User: Which surface does this 94-residue minibinder cover on its target, a Yqey-like family protein from Mycobacterium?

Target: MVLAAIQTEEVSGKQAKELTDDEVLKVLARESRKRGEAAEIYTQNGRGEMAGNEHAEARIIDEYLPTPLTEAELADVVDTAIAQVAEQLGQRPHMKQMGMVMKVATEIAEGKADGARLSTAVKERL

Starting binder: GKYKMTDEERRLIDRFLRYLRRYFPDAYEILKSLLDEVMEESDDDEDIVEFVLNYMDWFFDYADKYEASDEEHEEILEDFREGLEELKEELRRR

Folding the sequences together gives this model.
């Protein structure tokens, strides 16, 4: 499954090429996210066995990905980002400056939290 | 006075919301909730436009750096970047 996902991406371009390590990680992260989204849909529709199958596939893919930030690490990332933006503005950022906070938080997180997770955490702390 | 959102700003924002709803539904739900909060706190369209344009600017940098893409997706992102830059330039002329 993991090898098939990598091989599919390598041949799906206009020219065959070898993917960099970063490109491989992006593909695996996308595949894991898609399985998680499918599992959620199956759960909402009462298809627990199908949801379990998707979770199992995502778990295999996750073995190849960096460990995501813990909730405590994410909170520290967001608090740090808010503090940096507050220094730039001279005051605590308001919701309308969320994009500024998101840019800093994204750099600190280094890809270990996806955009939806970062957005939720920033919203909760502003 | 109060700033009124232009038709061009509204169309870009609506296109972005539809794009997120289709391709990044979790991000769409978060952005919609945030937008509702900004609209409750402000009577001025300037705050709404500032919020969405800054969020779009972050999102496209994030997607370029961290999301896998294909040729069709890259074309959609490029169209949004062009529309965003045109709107920023138009705002500078005001």
């Amino acid at each position: 499954m993991v090898l098939a996902a990598i091989q599919t991406e390598e041949v799906s371009g206009k020219q065959a090429k070898e993917l960099t390590d970063d490109e491989v990680l992006k593909v695996l992260a996308r595949e894991s996210r898609k399985r998680g989204e499918a599992a959620e849909i199956y759960t909402q529709n009462g298809r627990g066995e199908m949801a379990g199958n998707e979770h199992a596939e995502a778990r295999i893919i996750d073995e190849y990905l960096p460990t995501p930030l813990t909730e405590a690490e994410l909170a520290d990332v967001v608090d740090t980002a808010i503090a940096q933006v507050a220094e730039q503005l001279g005051q605590r950022p308001h919701m309308k400056q969320m994009g500024m906070v998101m840019k800093v938080a994204t750099e600190i997180a280094e890809g270990k939290a996806d955009g939806a997770r970062l957005s939720t955490a920033v919203k909760e702390r502003l | 006075g109060k700033y009124k959102m232009t038709d061009e700003e509204r169309r870009l924002i609506d296109r972005f919301l539809r794009y997120l709803r289709r391709y990044f539904p979790d991000a769409y739900e978060i952005l919609k909730s945030l937008l509702d909060e900004v609209m409750e706190e402000s009577d001025d369209d300037e705050d709404i436009v500032e919020f969405v344009l800054n969020y779009m600017d972050w999102f496209f940098d994030y997607a370029d750096k961290y999301e896998a893409s294909d040729e069709e997706h890259e074309e959609i992102l490029e169209d949004f970047r062009e529309g965003l830059e045109e709107l920023k330039e138009e705002l500078r002329r005001r």

Advisor: It covers helices and loops presenting the target's M95, M98 and M102, the small G115 and S119, and the positively charged K26, R30, R33, K96, K103 and K123. All structures and binding changes here are computed, and none is confirmed by measurement. Each round mutates the binder and is compared with the parent, the best design so far.

User: What's the binding outcome of E67S?

Advisor: A large predicted reduction. In the binder's third helix, E67 forms a salt bridge with the target's R33. Serine, short and uncharged, only grazes the target's K26, and binder Y55 also loses its hydrogen bond to target S119. Losing the charge pair is a likely cause. The starting design remains the parent.

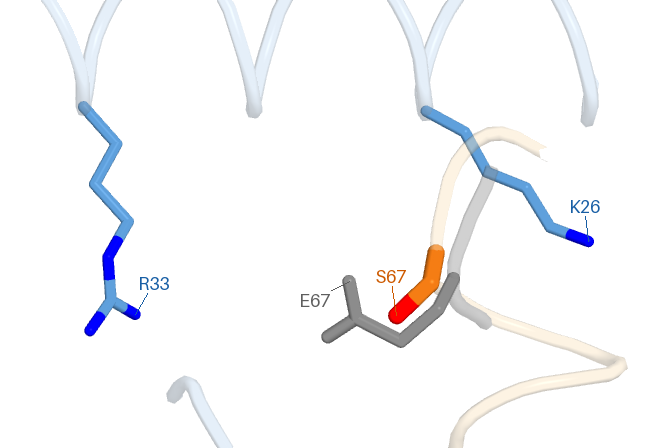
E67S near the target's K26 and R33, with the old side chain gray, the new one orange and target residues blue. Throughout, dashed lines are the polar contacts of just the one model drawn; the text goes by what most predictions agree on, which may be fewer bonds.

User: I'm tempted to skip the variant with S33H, V38E, N54P and A68Y. Would I miss a better binder?

Advisor: No, drop it; predicted binding declines sharply. In the parent, S33 hydrogen-bonds to the target's K123, V38 rests against its M95, N54 skims its K96 and G99, and A68 nestles against its K26, V27 and R30. The variant has no reliable placement. Proline could disrupt the third helix and glutamate suits methionine poorly, but no mutation can be singled out.

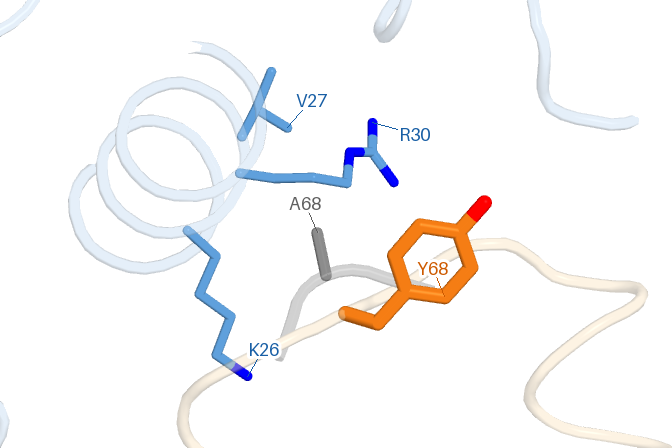
A68Y laid onto the parent's pose, beside the target's K26, V27 and R30.

User: True or false: L34F, Y55R, Y62W and E67L together would boost affinity.

Advisor: False; predicted affinity plunges, so the parent stays. L34 lies against the target's M95, M98 and K123, Y55 bonds to its S119, Y62 covers its D114 and G115, and E67 pairs with its R33. How the variant would sit is uncertain. Larger rings might crowd the interface, and leucine cannot form a salt bridge, but these effects are inseparable here.

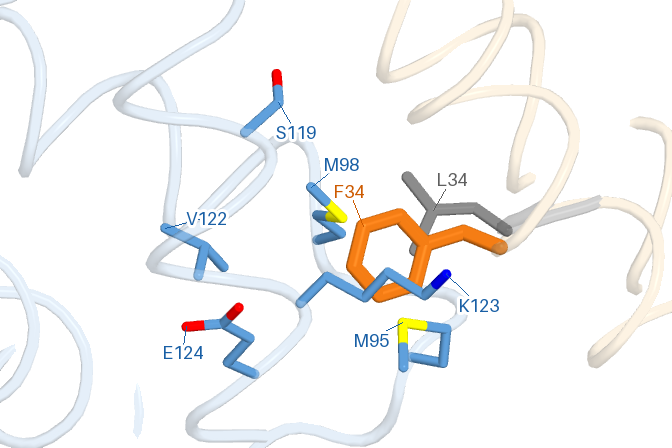
L34F laid onto the parent's pose, with target residues including M95, M98 and K123.

User: Does the S69L variant hold the target more tightly?

Advisor: Seemingly not; its modelled grip loosens, and it is set aside. The binder's loop serine brushes the target's E9 and R30, while leucine finds no lasting partner. Binder L34, Y55 and Y62 also lose contact with target M95, S119 and D114, respectively, so the loop change may shift the whole binder.

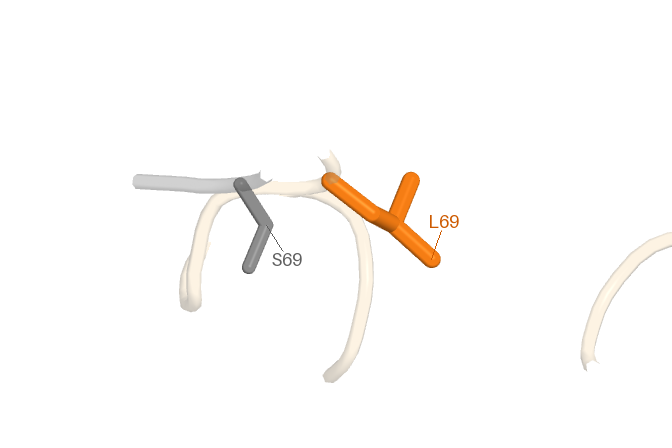
S69L with the parent laid onto the new pose, and no target residue close enough to draw.

User: Is binding worse or better with W58T?

Advisor: Far worse, by prediction, so W58 stays. This third-helix tryptophan lies against the target's M102, K103 and G115 and hydrogen-bonds to its T106. With threonine, no dependable bound arrangement emerges. So small a side chain probably leaves much of that surface uncovered.

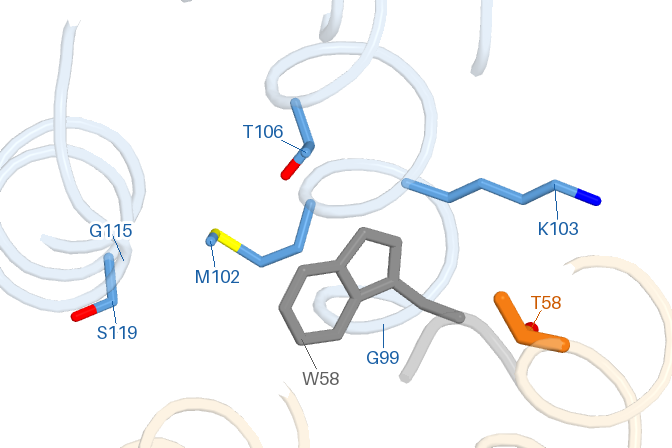
W58T amid target residues including M102, K103, T106 and G115.

User: And what's the outcome of W58M?

Advisor: A large predicted reduction, again without a trustworthy pose, and the parent is unchanged. Methionine is long and hydrophobic, but lacks the flat ring and the NH that can bond to target T106. Both replacements suggest that this site needs tryptophan's breadth, perhaps along with its hydrogen bond.

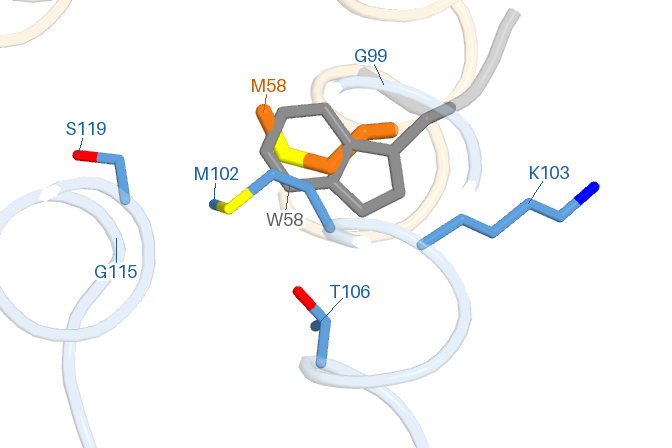
W58M amid target residues including M102, K103, T106 and G115.

User: Would passing over L34V mean missing a better binder?

Advisor: Yes, keep it; it is predicted to bind better and becomes the parent. In the second helix, valine touches the target's M95, M98 and K123 just as leucine does, while binder E37 loses its salt bridge to K123. A compact side chain may fit more comfortably, though the contacts don't explain the gain.

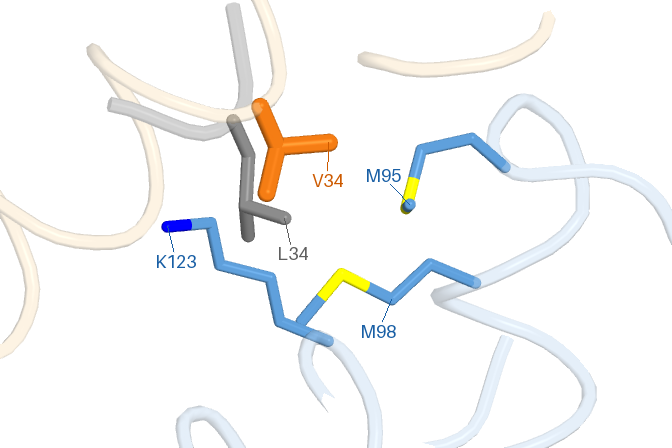
L34V beside the target's M95, M98 and K123.

User: True or false: I30V, K65Y, Y66N and A68V together would raise affinity.

Advisor: False; computed affinity falls steeply, and the L34V parent stands. Binder position 30 trades the target's A116 and T120 for K123, keeping S119. Position 66 leaves the target's T106, E110 and G111 and merely skims R33. Positions 65 and 68 lose their target contacts, and binder E67 loses its salt bridge. The loss of the Y66 ring is one plausible contributor among several.

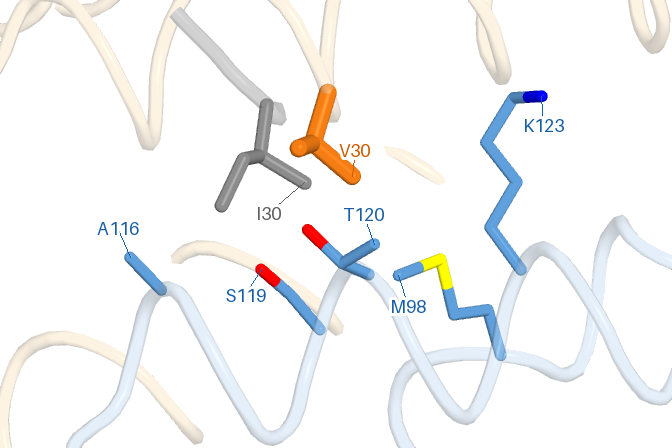
I30V with the target's M98, A116, S119, T120 and K123.

User: Does F24Y tighten the hold?

Advisor: Seemingly not; the predicted grip stays similar, so it isn't adopted. This binder loop phenylalanine has no persistent partner, and tyrosine just reaches the target's R33, apparently too lightly to matter.

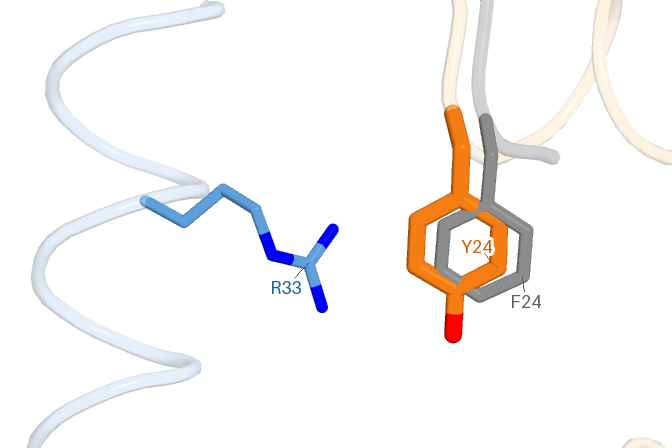
F24Y near the target's R33.

User: Is binding worse or better with Y55L plus A68V?

Advisor: Neither; it is about unchanged in the prediction, and the parent stays. Leucine gives up the hydrogen bond to target S119 and grazes G99, while valine loses target R30 and only brushes K26. Binder A27, L31 and E37 gain contacts as D47 and F51 lose some, so gains may offset losses.

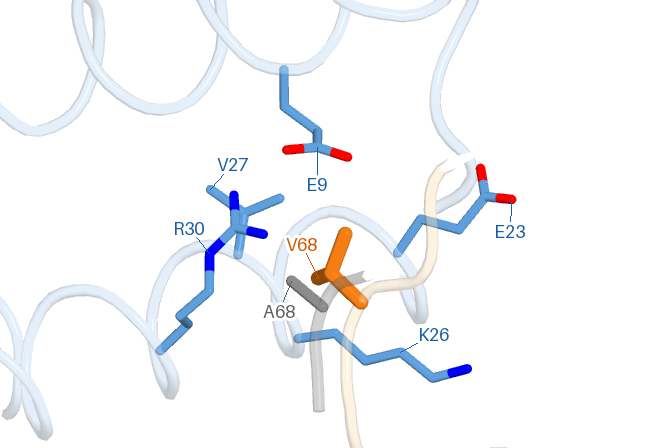
A68V near target residues including K26, V27 and R30.

User: What's the outcome of D61E with A68G?

Advisor: A predicted reduction, so the pair is left behind. Either acid at binder position 61 only skims the target's K103. Glycine replaces alanine's snug contact with the target's K26 and R30 by glancing ones with those and R33. The missing methyl or the longer acid could be responsible.

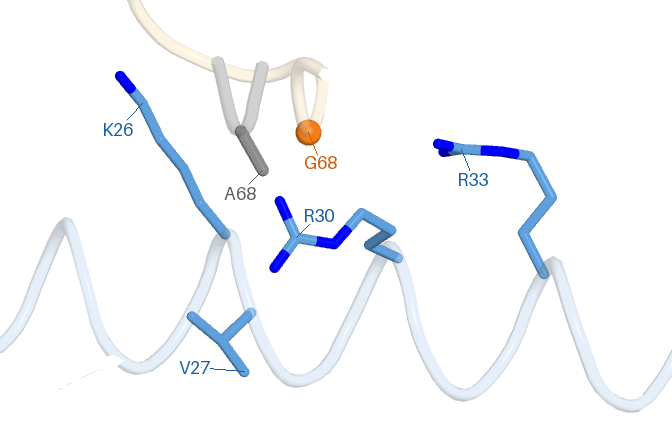
A68G with the target's K26, V27, R30 and R33.

User: I'm tempted to drop S33D. Would that lose a better binder?

Advisor: No, it is expected to bind about the same, and the parent stays. Serine's hydrogen bond to the target's K123 becomes a salt bridge, and binder Y55 gains contact with target M98. The charge pair may only repay the cost of pulling aspartate away from water.

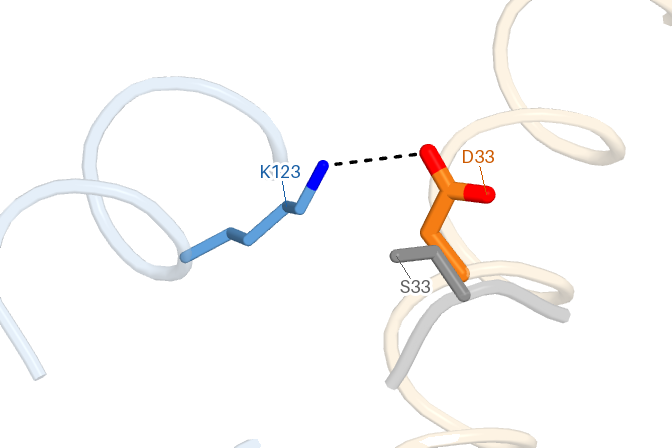
S33D beside the target's K123.

User: True or false: E29R would boost affinity.

Advisor: False; predicted affinity stays level, so it isn't kept. Neither residue at this second-helix position engages the target consistently, which probably leaves the charge reversal little to act on.

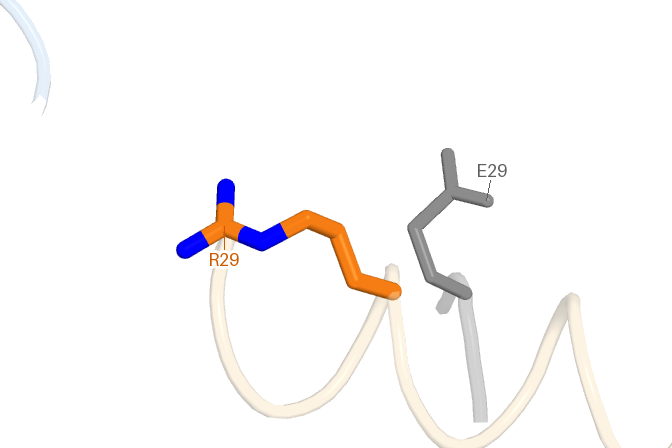
E29R, with no target residue close enough to draw.

User: Does a variant with F24Y, D26S, E29R and I30F hold on more tightly?

Advisor: Seemingly yes, as modelled, and it becomes the parent. Binder Y24 now leans on the target's R33. Where D26 only grazes target A116, S26 hydrogen-bonds to the target's E37 and E40, and binder R29 forms a salt bridge with that E40. F30 keeps isoleucine's contacts with the target's S119 and T120, leaves A116, and adds M98 and K123. The binder's own E37 regains target K123, while its S33 and Y55 lose their hydrogen bonds.

Swapping acids for serine and arginine should suit this acidic patch, and the ring offers more surface. Since F24Y and E29R each do little alone, the gain probably needs D26S, I30F or the combination.

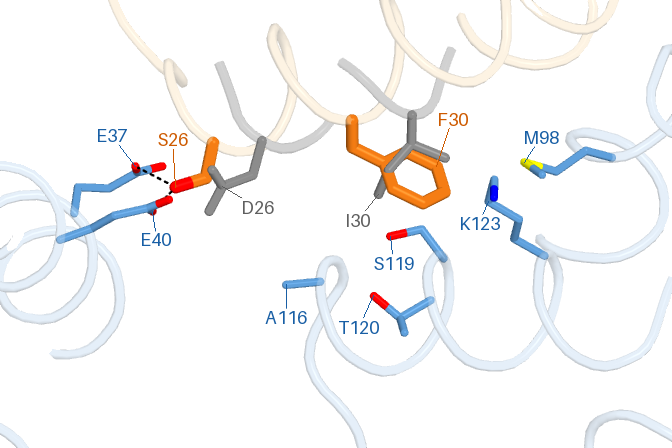
I30F and D26S with target residues including E37, E40, M98, S119 and K123.

User: Is binding worse or better with A68G plus I76L?

Advisor: Neither, by prediction, so the parent holds. Alanine fits against the target's K26, V27 and R30, with a backbone hydrogen bond to K26, whereas glycine only brushes K26 and R30. Binder E67 gains a backbone bond to R30, perhaps compensating, and binder V38 loses target M95. Position 76, in the fourth helix, stays out of the interface.

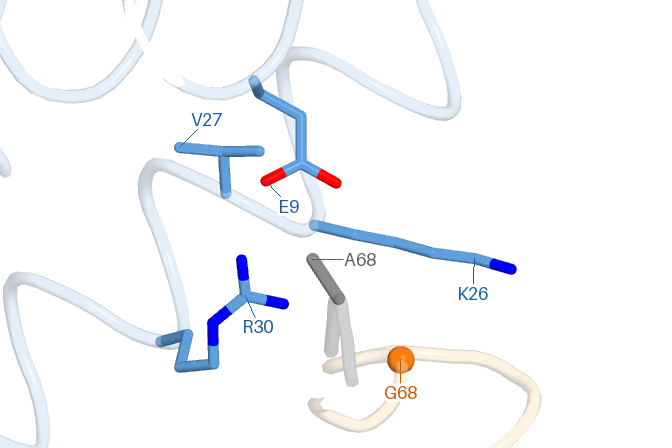
A68G with the target's E9, K26, V27 and R30.

User: What's the outcome of F60I with A68G?

Advisor: A predicted improvement, making this the parent. Glycine gives up alanine's contacts, but its backbone hydrogen-bonds to the target's R30, as does that of binder E67, while binder D70 loses its salt bridge there. Neither residue at position 60 engages the target, so isoleucine may act through the binder's own packing. A68G accompanies worse, level and better predictions, so it cannot take the credit alone.

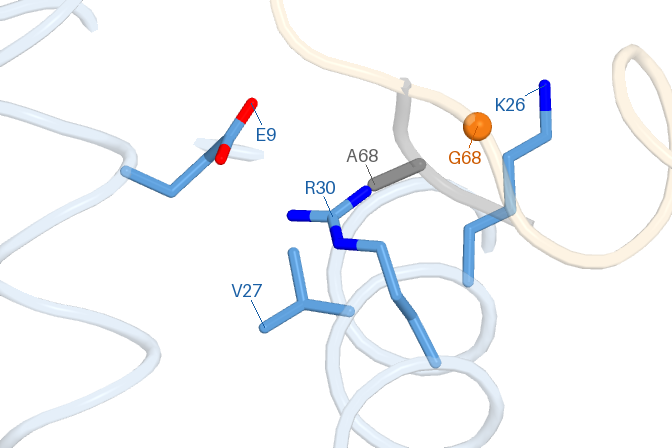
A68G beside the target's E9, K26, V27 and R30.

User: Would skipping Y23F with D79E mean missing a better binder?

Advisor: No, predicted binding is about the same, and the parent stays. Binder position 23, in the first helix, bonds to the target's R33 through its backbone, which phenylalanine does equally well. Neither acid at position 79 makes lasting target contact.

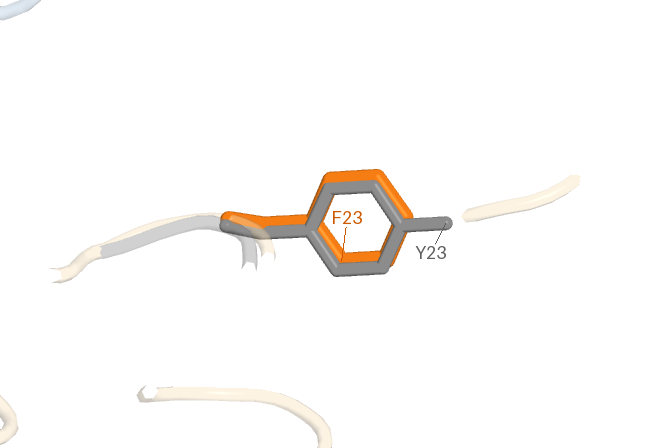
Y23F, with no target residue close enough to draw.

User: Which design comes out best overall?

Advisor: The one carrying F24Y, D26S, E29R, I30F, L34V, F60I and A68G. It is predicted to bind far better than the start, with a confidently modelled interface.

Final binder: GKYKMTDEERRLIDRFLRYLRRYYPSAYRFLKSVLDEVMEESDDDEDIVEFVLNYMDWFIDYADKYEGSDEEHEEILEDFREGLEELKEELRRR

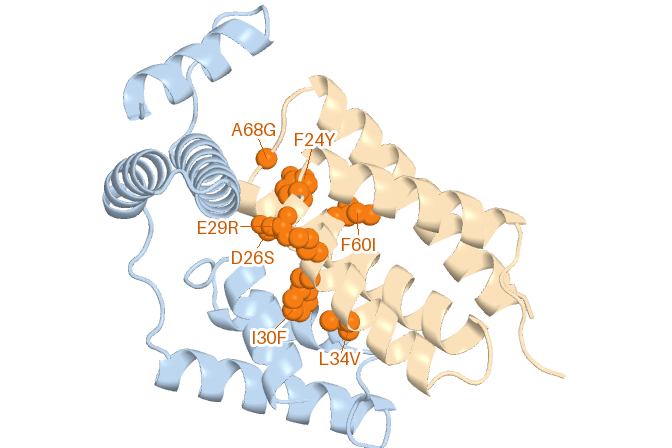
The final complex, with the target pale blue, the binder pale orange and side chains that differ from the start as orange spheres.

User: So what does this target want from a binder?

Advisor: The predictions favor tryptophan at binder position 58, against the target's M102, K103 and T106, with the strongest support of any aromatic position. Nearby, the best design keeps Y62 over target G115 and Y66 against target E110 and G111. Around the target's M95 and M98, they favor compact valine at 34, accompanied by V38, F51 and F30.

They also favor complementary charge. Glutamate at 67 meets the target's R33, while binder D47 and E50 meet its K96, D57 and D61 its K103, and E37 its K123. The target's acidic E40 takes binder S26 and R29, and its R30 bonds to the binder backbone at 67 and 68, although those features arrive only in combinations.

The changes to avoid, on these predictions, are shrinking W58, removing the acid at 67 and putting leucine at 69. An extra salt bridge, as at position 33, need not improve predicted binding.